How does an antibody grip a surface where charged and oily side chains lie side by side? The site here, on the bacterial large ribosomal subunit protein bL9, mixes lysines, arginines and acids with leucines and alanines across helices and a loop. Covering the oily groups is favorable, but any charge covered with them needs a partner to replace the water it loses.

The target sequence: MKVILKEDIAALGRAGDVVEVARGYGRNYLIPRGKAVEATQQNQKQLEEQRRIILKRKAKELETARLLAEQIGGLKLELPRKVVDEGKLYGSVSAKDLVEKLAEFQIALDRKQVLLKEPIRTLGEYEVPVRLDAEVTAVLKVSVIEEK

The starting antibody Fv: VH: EVQLQESGPSLVKPSQTLSLTCSVTGDSVTDDSGSWIRKFPGNKLEYMGYISDDGYTYYHPSLKSRISITRDTSKNQYYLQLNSVTTEDTATYYCASRKLDVWGAGTTVTVSS VL: DIVLTQSPATLSVTPGDSVSLSCRASQSIVFGLHWYQQKSHESPRLLIKYADDLESGIPSRFSGSGSGTDFTLSINSVETEDFGMYFCQQGLRILFTFGGGTKLEIK

In silico complex, binder last:
């Protein structure tokens, strides 16, 4: 069946895309969860109007996400850590630690949005990408400092 | 179609723990569910917190010392615990989708001796 | 914290009247404002997302406008089924906040 995506879906397409999907996937997952609408074949004008509405909402979502990205970019997270030797951490700083620290600023993200490829194991300054939307990535400034 | 249903006691004594269950149908508890909201007498809504699809929790600062939100993916349920309740915790409690698009029917909890 | 202030607290109207409900945010949320209706003994119902985007199944007499800090919900020709509470909610930050509500009641 054909559907119009209401949001970006990594393996399938972007908001506004008309895609062909398995009938069960469309009827039992995508449509009931508000992730897509059925692409009707009544006429081209109705299809374009459905897409226009979806893209208009997506544009507002992106503008709102860009404000949040700007706010995250204005932060500098300080994480005190115990050191073992020459600036090496006793443990590490993980994506989970960054999510917990961001929650102190009332910014709640999922761990998967924090694009930290491997745990931070040394003191220093880091820039960690944060995915807010498929088209919006914030830069999180992290300072790992020695705990007194 | 995603449906949410709260269940639990309607009466809890002061100083006890309030425990509520949200049962989810038509979606996995790991997908897009996990918020708790309450409405006080006088119609004030308070967002209490949520649990993410990764299992991380986010709580309203005023509740952080008393609240716990957990889940059981095998039962497709998530849970609210609120410790050390007082009469000020009397409210209607809702579970909802993470972005508040879908709400449960609500359950009224009275905290009284 | 992002504080939402709704006004008026109560609107008393006759069916057929047109009304506007106000929500003001303490800081810019761009389009990150959503509107809910709650009737007596029911759960909240999402009406509008992102200031002006009407949800599926919501009557066209409902509309929203505004951006930044000032937002309006309008009901053109109130029907008897529209009486109840109306709440705004900010969706910029995931620890969401709600306005104090506006009660729409029959005169």
């Amino acid at each position: 069946m054909k559907v119009i995506l209401k949001e970006d879906i990594a393996a399938l397409g972007r908001a506004g895309d008309v895609v062909e999907v398995a009938r069960g996937y469309g009827r039992n997952y995508l449509i009931p969860r508000g992730k897509a609408v059925e692409a009707t074949q009544q006429n081209q004008k109705q299809l374009e109007e459905q897409r226009r509405i979806i893209l208009k909402r997506k544009a507002k979502e992106l503008e709102t996400a860009r404000l949040l990205a700007e706010q995250i970019g204005g932060l500098k997270l300080e994480l005190p850590r115990k050191v073992v030797d020459e600036g090496k951490l006793y443990g590490s700083v993980s994506a989970k630690d960054l999510v917990e620290k961001l929650a102190e600023f009332q910014i709640a993200l999922d761990r998967k949005q924090v694009l930290l490829k491997e745990p931070i194991r040394t003191l220093g300054e880091y820039e960690v990408p944060v995915r807010l939307d498929a088209e919006v990535t914030a830069v999180l400034k992290v300072s790992v400092i020695e705990e007194k | 179609e995603v449906q949410l249903q709260e269940s639990g006691p309607s009466l809890v004594k002061p100083s006890q723990t309030l425990s509520l269950t949200c049962s989810v149908t038509g979606d996995s508890v790991t997908d897009d569910s996990g918020s708790w909201i309450r409405k006080f007498p006088g119609n004030k809504l308070e967002y209490m917190g949520y649990i993410s699809d990764d299992g991380y929790t986010y709580y309203h600062p005023s509740l952080k010392s008393r609240i716990s939100i957990t889940r059981d993916t095998s039962k497709n349920q998530y849970y609210l615990q609120l410790n050390s309740v007082t009469t000020e915790d009397t409210a209607t409690y809702y579970c909802a989708s993470r972005k508040l698009d879908v709400w449960g029917a609500g359950t009224t909890v009275t905290v009284s001796s | 914290d992002i504080v939402l202030t709704q006004s008026p607290a109560t609107l008393s109207v006759t069916p057929g009247d047109s009304v506007s409900l106000s929500c003001r945010a303490s800081q810019s949320i761009v389009f990150g404002l959503h509107w809910y209706q709650q009737k007596s003994h029911e759960s909240p119902r999402l009406l509008i997302k992102y200031a002006d985007d009407l949800e599926s199944g919501i009557p066209s007499r409902f509309s929203g406008s505004g951006s930044g800090t000032d937002f309006t919900l309008s009901i053109n020709s109130v029907e008897t089924e529209d009486f109840g509470m109306y709440f705004c909610q900010q969706g910029l930050r995931i620890l969401f906040t709600f306005g104090g509500g506006t009660k729409l009641e029959i005169k």

All structures and binding changes here are computer predictions, not observations. Numbering runs sequentially along each chain. Antibody residues are marked heavy or light, and all others belong to the target. Each variant is compared with the template, the best design so far.

What happens with heavy D31->N, where the CDR-H1 aspartate forms a salt bridge with R33?

Result: Predicted binding is about the same, and the template stays. The neutral asparagine hardly reaches R33, so this salt bridge probably contributes little.

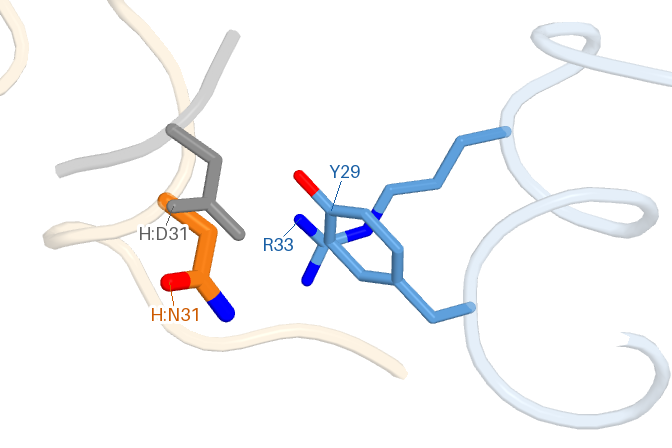
Heavy D31->N near Y29 and R33, with the old side chain gray, the new one orange and target residues blue. Dashes in these pictures mark polar contacts in a single prediction; the text follows the consensus of the predictions, so the two can differ.

How does heavy R98->N + light K49->R fare? Heavy R98, in CDR-H3, pairs with D110, while light K49, in the framework, rests against R57.

Result: The pair is predicted to weaken binding greatly and is dropped. No reliable pose emerges. Removing the charge that meets D110 could be responsible, as could a bulkier cation beside R57.

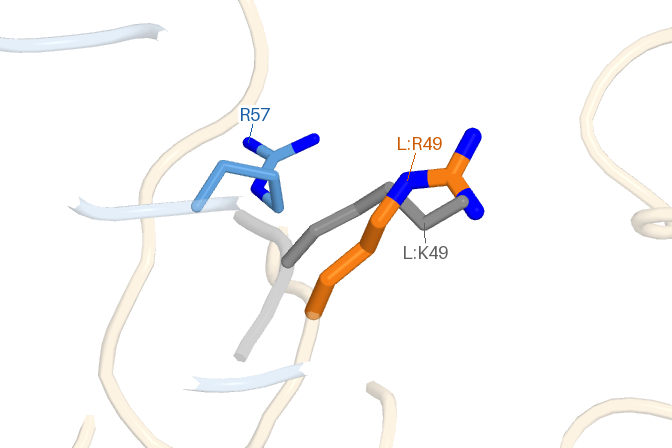
Light K49->R beside R57.

What about heavy Y58->F + light L95->T? The CDR-H2 tyrosine lies against V99, A103, A108 and L109 and hydrogen-bonds to the L109 backbone. The CDR-L3 leucine touches Q106.

Result: The modelled interaction gets much weaker, so the template stands. The antibody has no dependable placement. Losing the tyrosine hydroxyl is a plausible cause, though the threonine may share the blame.

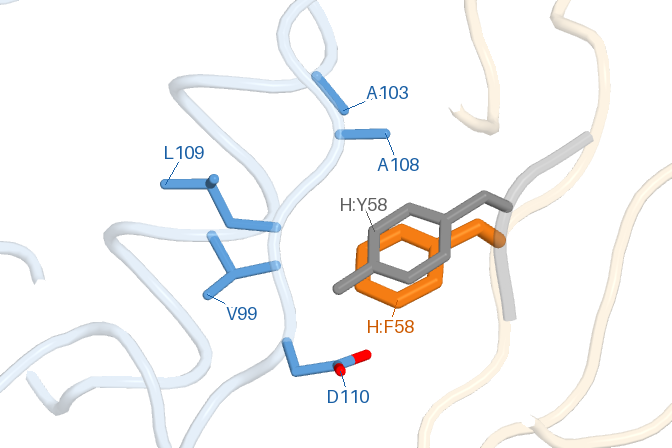
Heavy Y58->F with V99, A103, A108, L109 and D110.

What does light R93->L do, given that this CDR-L3 arginine hydrogen-bonds to Q71 and the F105 backbone?

Result: It is expected to hurt badly and is not kept. The model finds no convincing pose. Leucine's side chain cannot donate hydrogen bonds, which suggests that the arginine's polar tip helps anchor the loop.

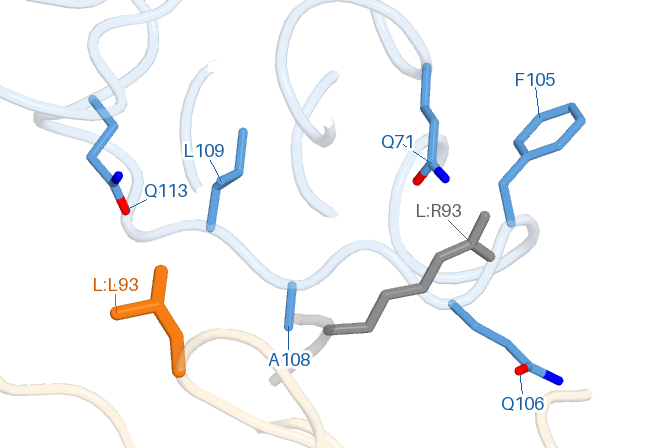
Light R93->L laid onto the template's pose, near Q71, F105 and Q106.

How about light G32->E, at a CDR-L1 glycine that only grazes T64?

Result: The swap is predicted to strengthen binding, and the variant becomes the template. Glutamate settles against T64 and the pose shifts. Heavy Y56 reaches E100, light Y50 hydrogen-bonds to K60 through backbone, and light D52 pairs with K56. Heavy D27 leaves R33, while heavy D53 escapes the like charge of D110. The gain may owe as much to this repositioning as to the new contact.

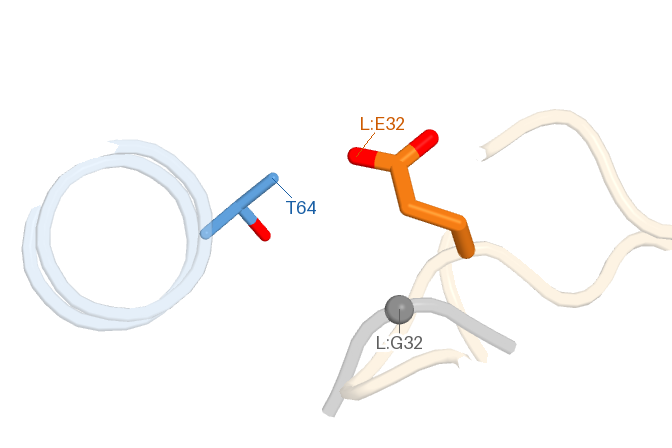
Light G32->E beside T64.

What follows from light I94->L? In CDR-L3, the isoleucine touches Q106 and A108, and its backbone hydrogen-bonds to that of Q106.

Result: Predicted binding weakens sharply, and isoleucine stays. Leucine keeps the backbone bond and the A108 contact but no longer packs against Q106, and light L95 loses its own hydrogen bond there. The two side chains are isomers, so the position of the branch seems to govern how this loop fits.

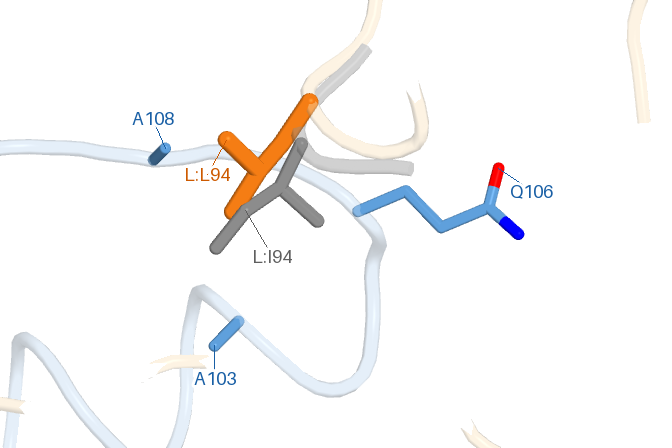
Light I94->L with A103, Q106 and A108.

And light V30->L, where the CDR-L1 valine sits against E63 and L67?

Result: The modelled interaction gets stronger, and this swap joins the template. Leucine keeps both contacts and adds T64, while light L92 gains contact with L67 and light I94 with A103. The longer side chain probably covers the helix face more fully.

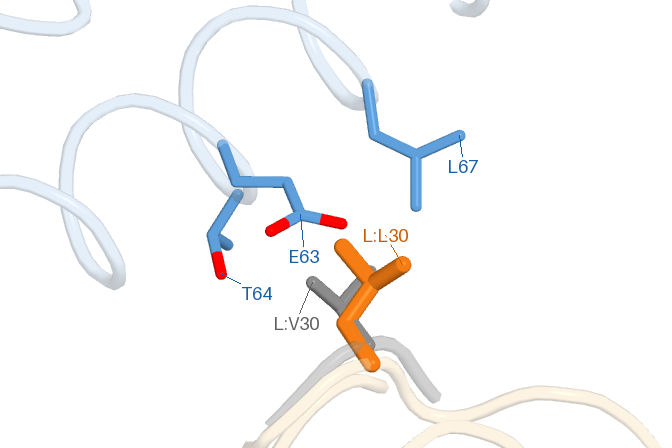
Light V30->L with E63, T64 and L67.

What comes of light F31->H + light L95->A? The CDR-L1 phenylalanine lies against K60 and E63, and the leucine makes a backbone hydrogen bond with Q106.

Result: Together they are expected to help, and both are carried forward. Histidine still touches K60 and now hydrogen-bonds to E63, while alanine has no lasting contact. Heavy Y56 gains K96 and light R93 regains its bond to Q71, though heavy Y58 loses one to Q106. A polar ring plausibly suits these charged neighbors, but neither swap can be credited alone.

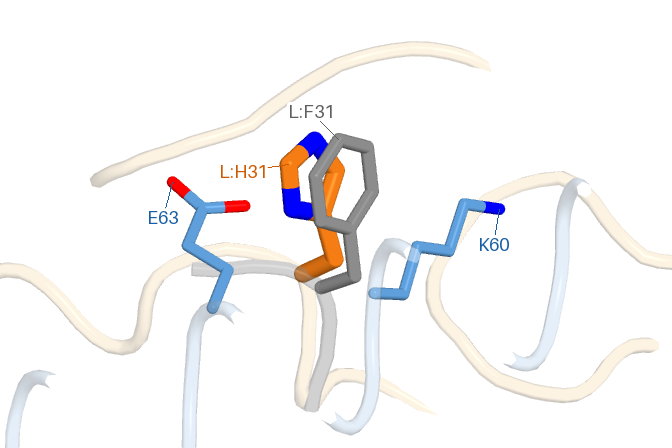
Light F31->H with K60 and E63.

How does heavy D54->S play out, when the CDR-H2 aspartate rests against R111 and forms a salt bridge with it?

Result: The swap is predicted to weaken binding and is set aside. Serine hydrogen-bonds to D110 instead, and heavy Y56 loses E100. A neutral hydrogen bond seems a poor trade for the charge pair.

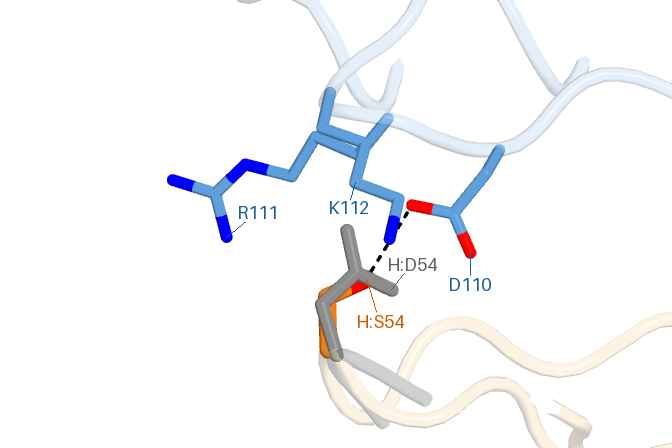
Heavy D54->S with D110, R111 and K112.

What about light Y50->G + light R93->N? The CDR-L2 tyrosine lies along R57 and K60, with a backbone hydrogen bond to K60. The arginine bonds to Q71 and touches Q106.

Result: The modelled interaction becomes far weaker, and neither swap stays. Glycine retains only the backbone bond, and asparagine bonds to Q106 in place of Q71. Heavy D54 also loses R111 and ends up near the like-charged D110. Lost ring packing and shorter polar reach may both contribute.

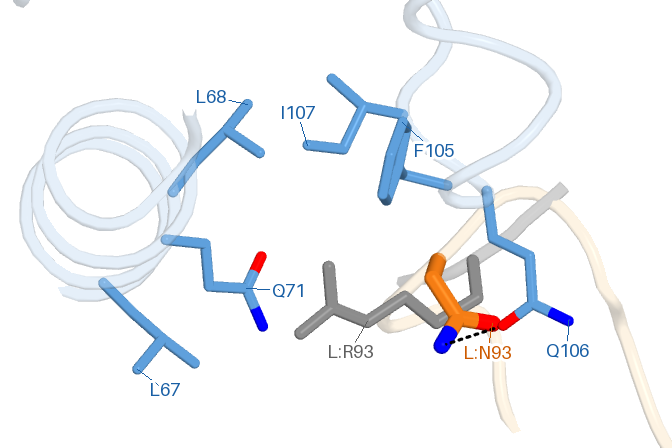
Light R93->N near Q71, F105 and Q106.

Where does heavy Y56->R + light Y50->L lead? Heavy Y56, in CDR-H2, covers K96, V99 and E100, while light Y50 covers R57 and K60.

Result: This combination is expected to hurt, leaving the template unchanged. Arginine keeps V99 and bonds to the L109 backbone but gives up K96 and E100. Leucine holds K60 but not R57. Flat rings may cover these long side chains better, although the two effects cannot be separated.

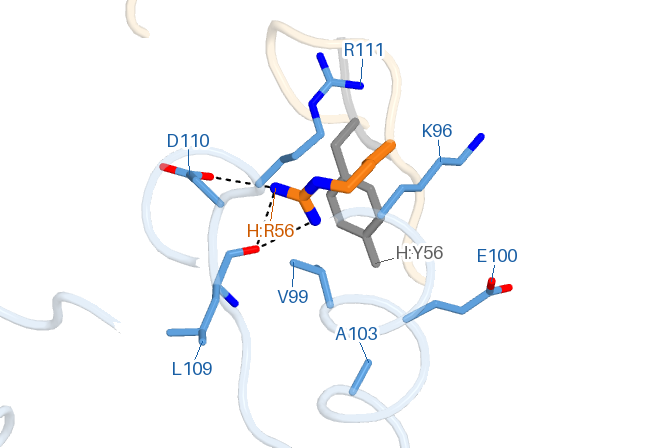
Heavy Y56->R near K96, V99, E100 and L109.

What does light R93->L do in the present template, where the arginine bonds to Q71 and touches Q106?

Result: Again it is predicted to weaken binding severely, and arginine stays. This time a pose is available: leucine touches Q106, but the Q71 bond is gone, and heavy Y56, heavy Y58 and light I94 each lose some packing. As with asparagine, the side chain fails to engage Q71, pointing to a need for a long hydrogen-bond donor.

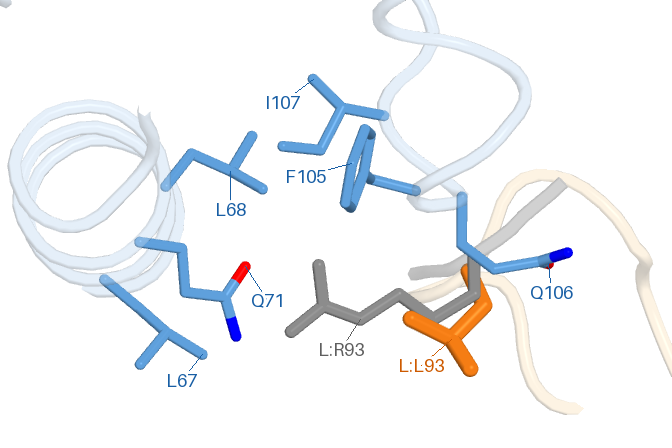
Light R93->L near L67, L68, Q71 and Q106.

How does heavy D54->W compare, putting a large ring in place of the aspartate paired with R111?

Result: The modelled interaction gets weaker, so aspartate remains. Tryptophan lies against D110 and R111, but the salt bridge disappears, as does the one between heavy R98 and D110. With serine also faring worse, negative charge looks more useful here than any particular size.

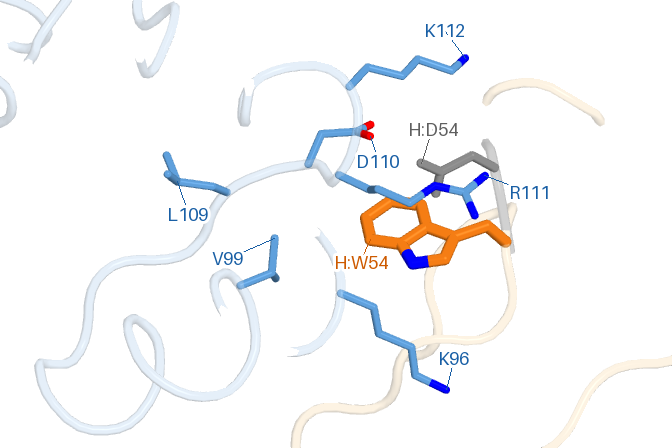
Heavy D54->W near D110, R111 and K112.

What of light F96->L, at a CDR-L3 position with no persistent target contact?

Result: Predicted binding hardly changes, and the swap is not adopted. Leucine makes no lasting contact either, consistent with a position outside the interface.

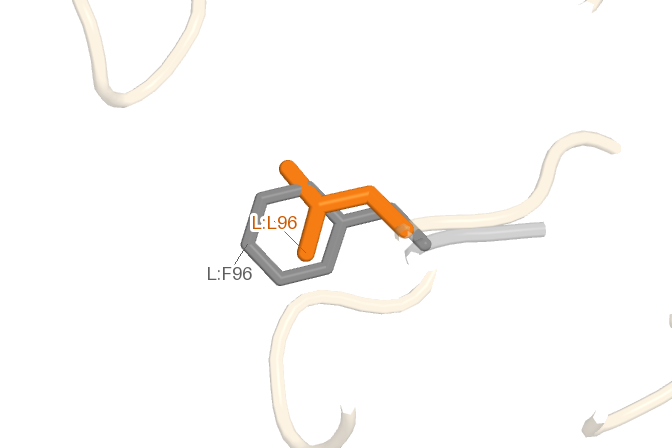
Light F96->L, with no target residue close enough to draw.

What happens with light D53->S, where the CDR-L2 aspartate forms salt bridges with R57 and K60?

Result: The modelled interaction is about as strong as before, and the template keeps aspartate. Serine touches and hydrogen-bonds to R57, while light Y50 gains packing and a hydrogen bond with E61. These contacts may offset the lost charge, especially with light D52 and light E55 still nearby.

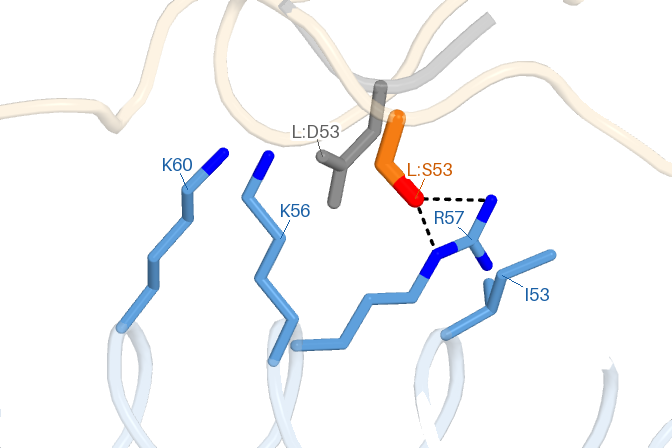
Light D53->S near K56, R57 and K60.

And heavy D54->W + light H31->R? The aspartate pairs with R111, while the histidine touches K60 and bonds to E63.

Result: The pair is expected to hurt greatly and is discarded. No trustworthy pose is found. Tryptophan alone costs less, so the arginine probably adds to the damage, perhaps by bringing positive charge beside K60.

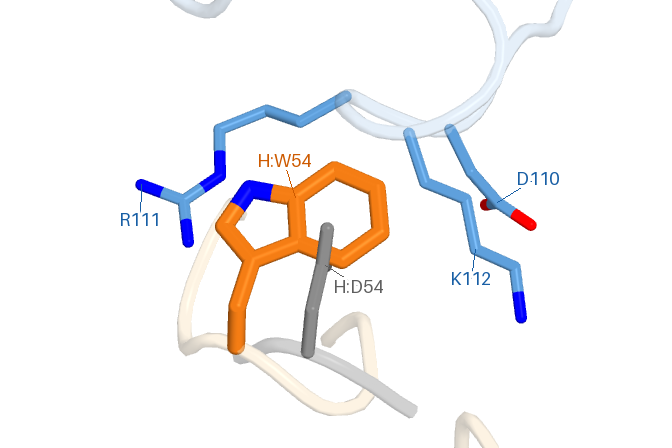
Heavy D54->W laid onto the template's pose, with D110, R111 and K112.

The best design carries light V30->L + light F31->H + light G32->E + light L95->A. It is predicted to bind far more strongly than the start, with a confidently modelled interface.

Its sequence: VH: EVQLQESGPSLVKPSQTLSLTCSVTGDSVTDDSGSWIRKFPGNKLEYMGYISDDGYTYYHPSLKSRISITRDTSKNQYYLQLNSVTTEDTATYYCASRKLDVWGAGTTVTVSS VL: DIVLTQSPATLSVTPGDSVSLSCRASQSILHELHWYQQKSHESPRLLIKYADDLESGIPSRFSGSGSGTDFTLSINSVETEDFGMYFCQQGLRIAFTFGGGTKLEIK

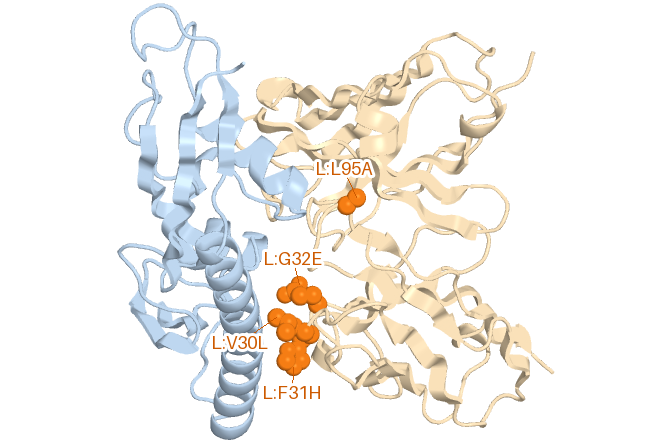
The final complex, with the target pale blue, the antibody pale orange and side chains that differ from the start as orange spheres.

So what does this target want? Along the helix bearing K60, E63, T64 and L67, the predictions favor a leucine-sized hydrophobe at light 30 and glutamate at light 32, which packs against and hydrogen-bonds to T64. They also favor histidine at light 31, though only as tested alongside alanine at light 95. Acids in CDR-L2 complement K56, R57 and K60, with serine tolerated at light 53.

Around Q71 and the Q106 loop, the predictions favor arginine's long polar reach at light 93 and isoleucine's branching at light 94. Opposite R111, they favor an acid at heavy 54. The tyrosines at heavy 56, heavy 58 and light 50, and the heavy R98 that meets D110, also look worth keeping, although each is changed only in a pair.

Heavy 31 and light 96 appear forgiving. The swaps to avoid are those that shorten light R93, reshape light I94 or neutralize heavy D54, and probably those that add positive charge beside K60.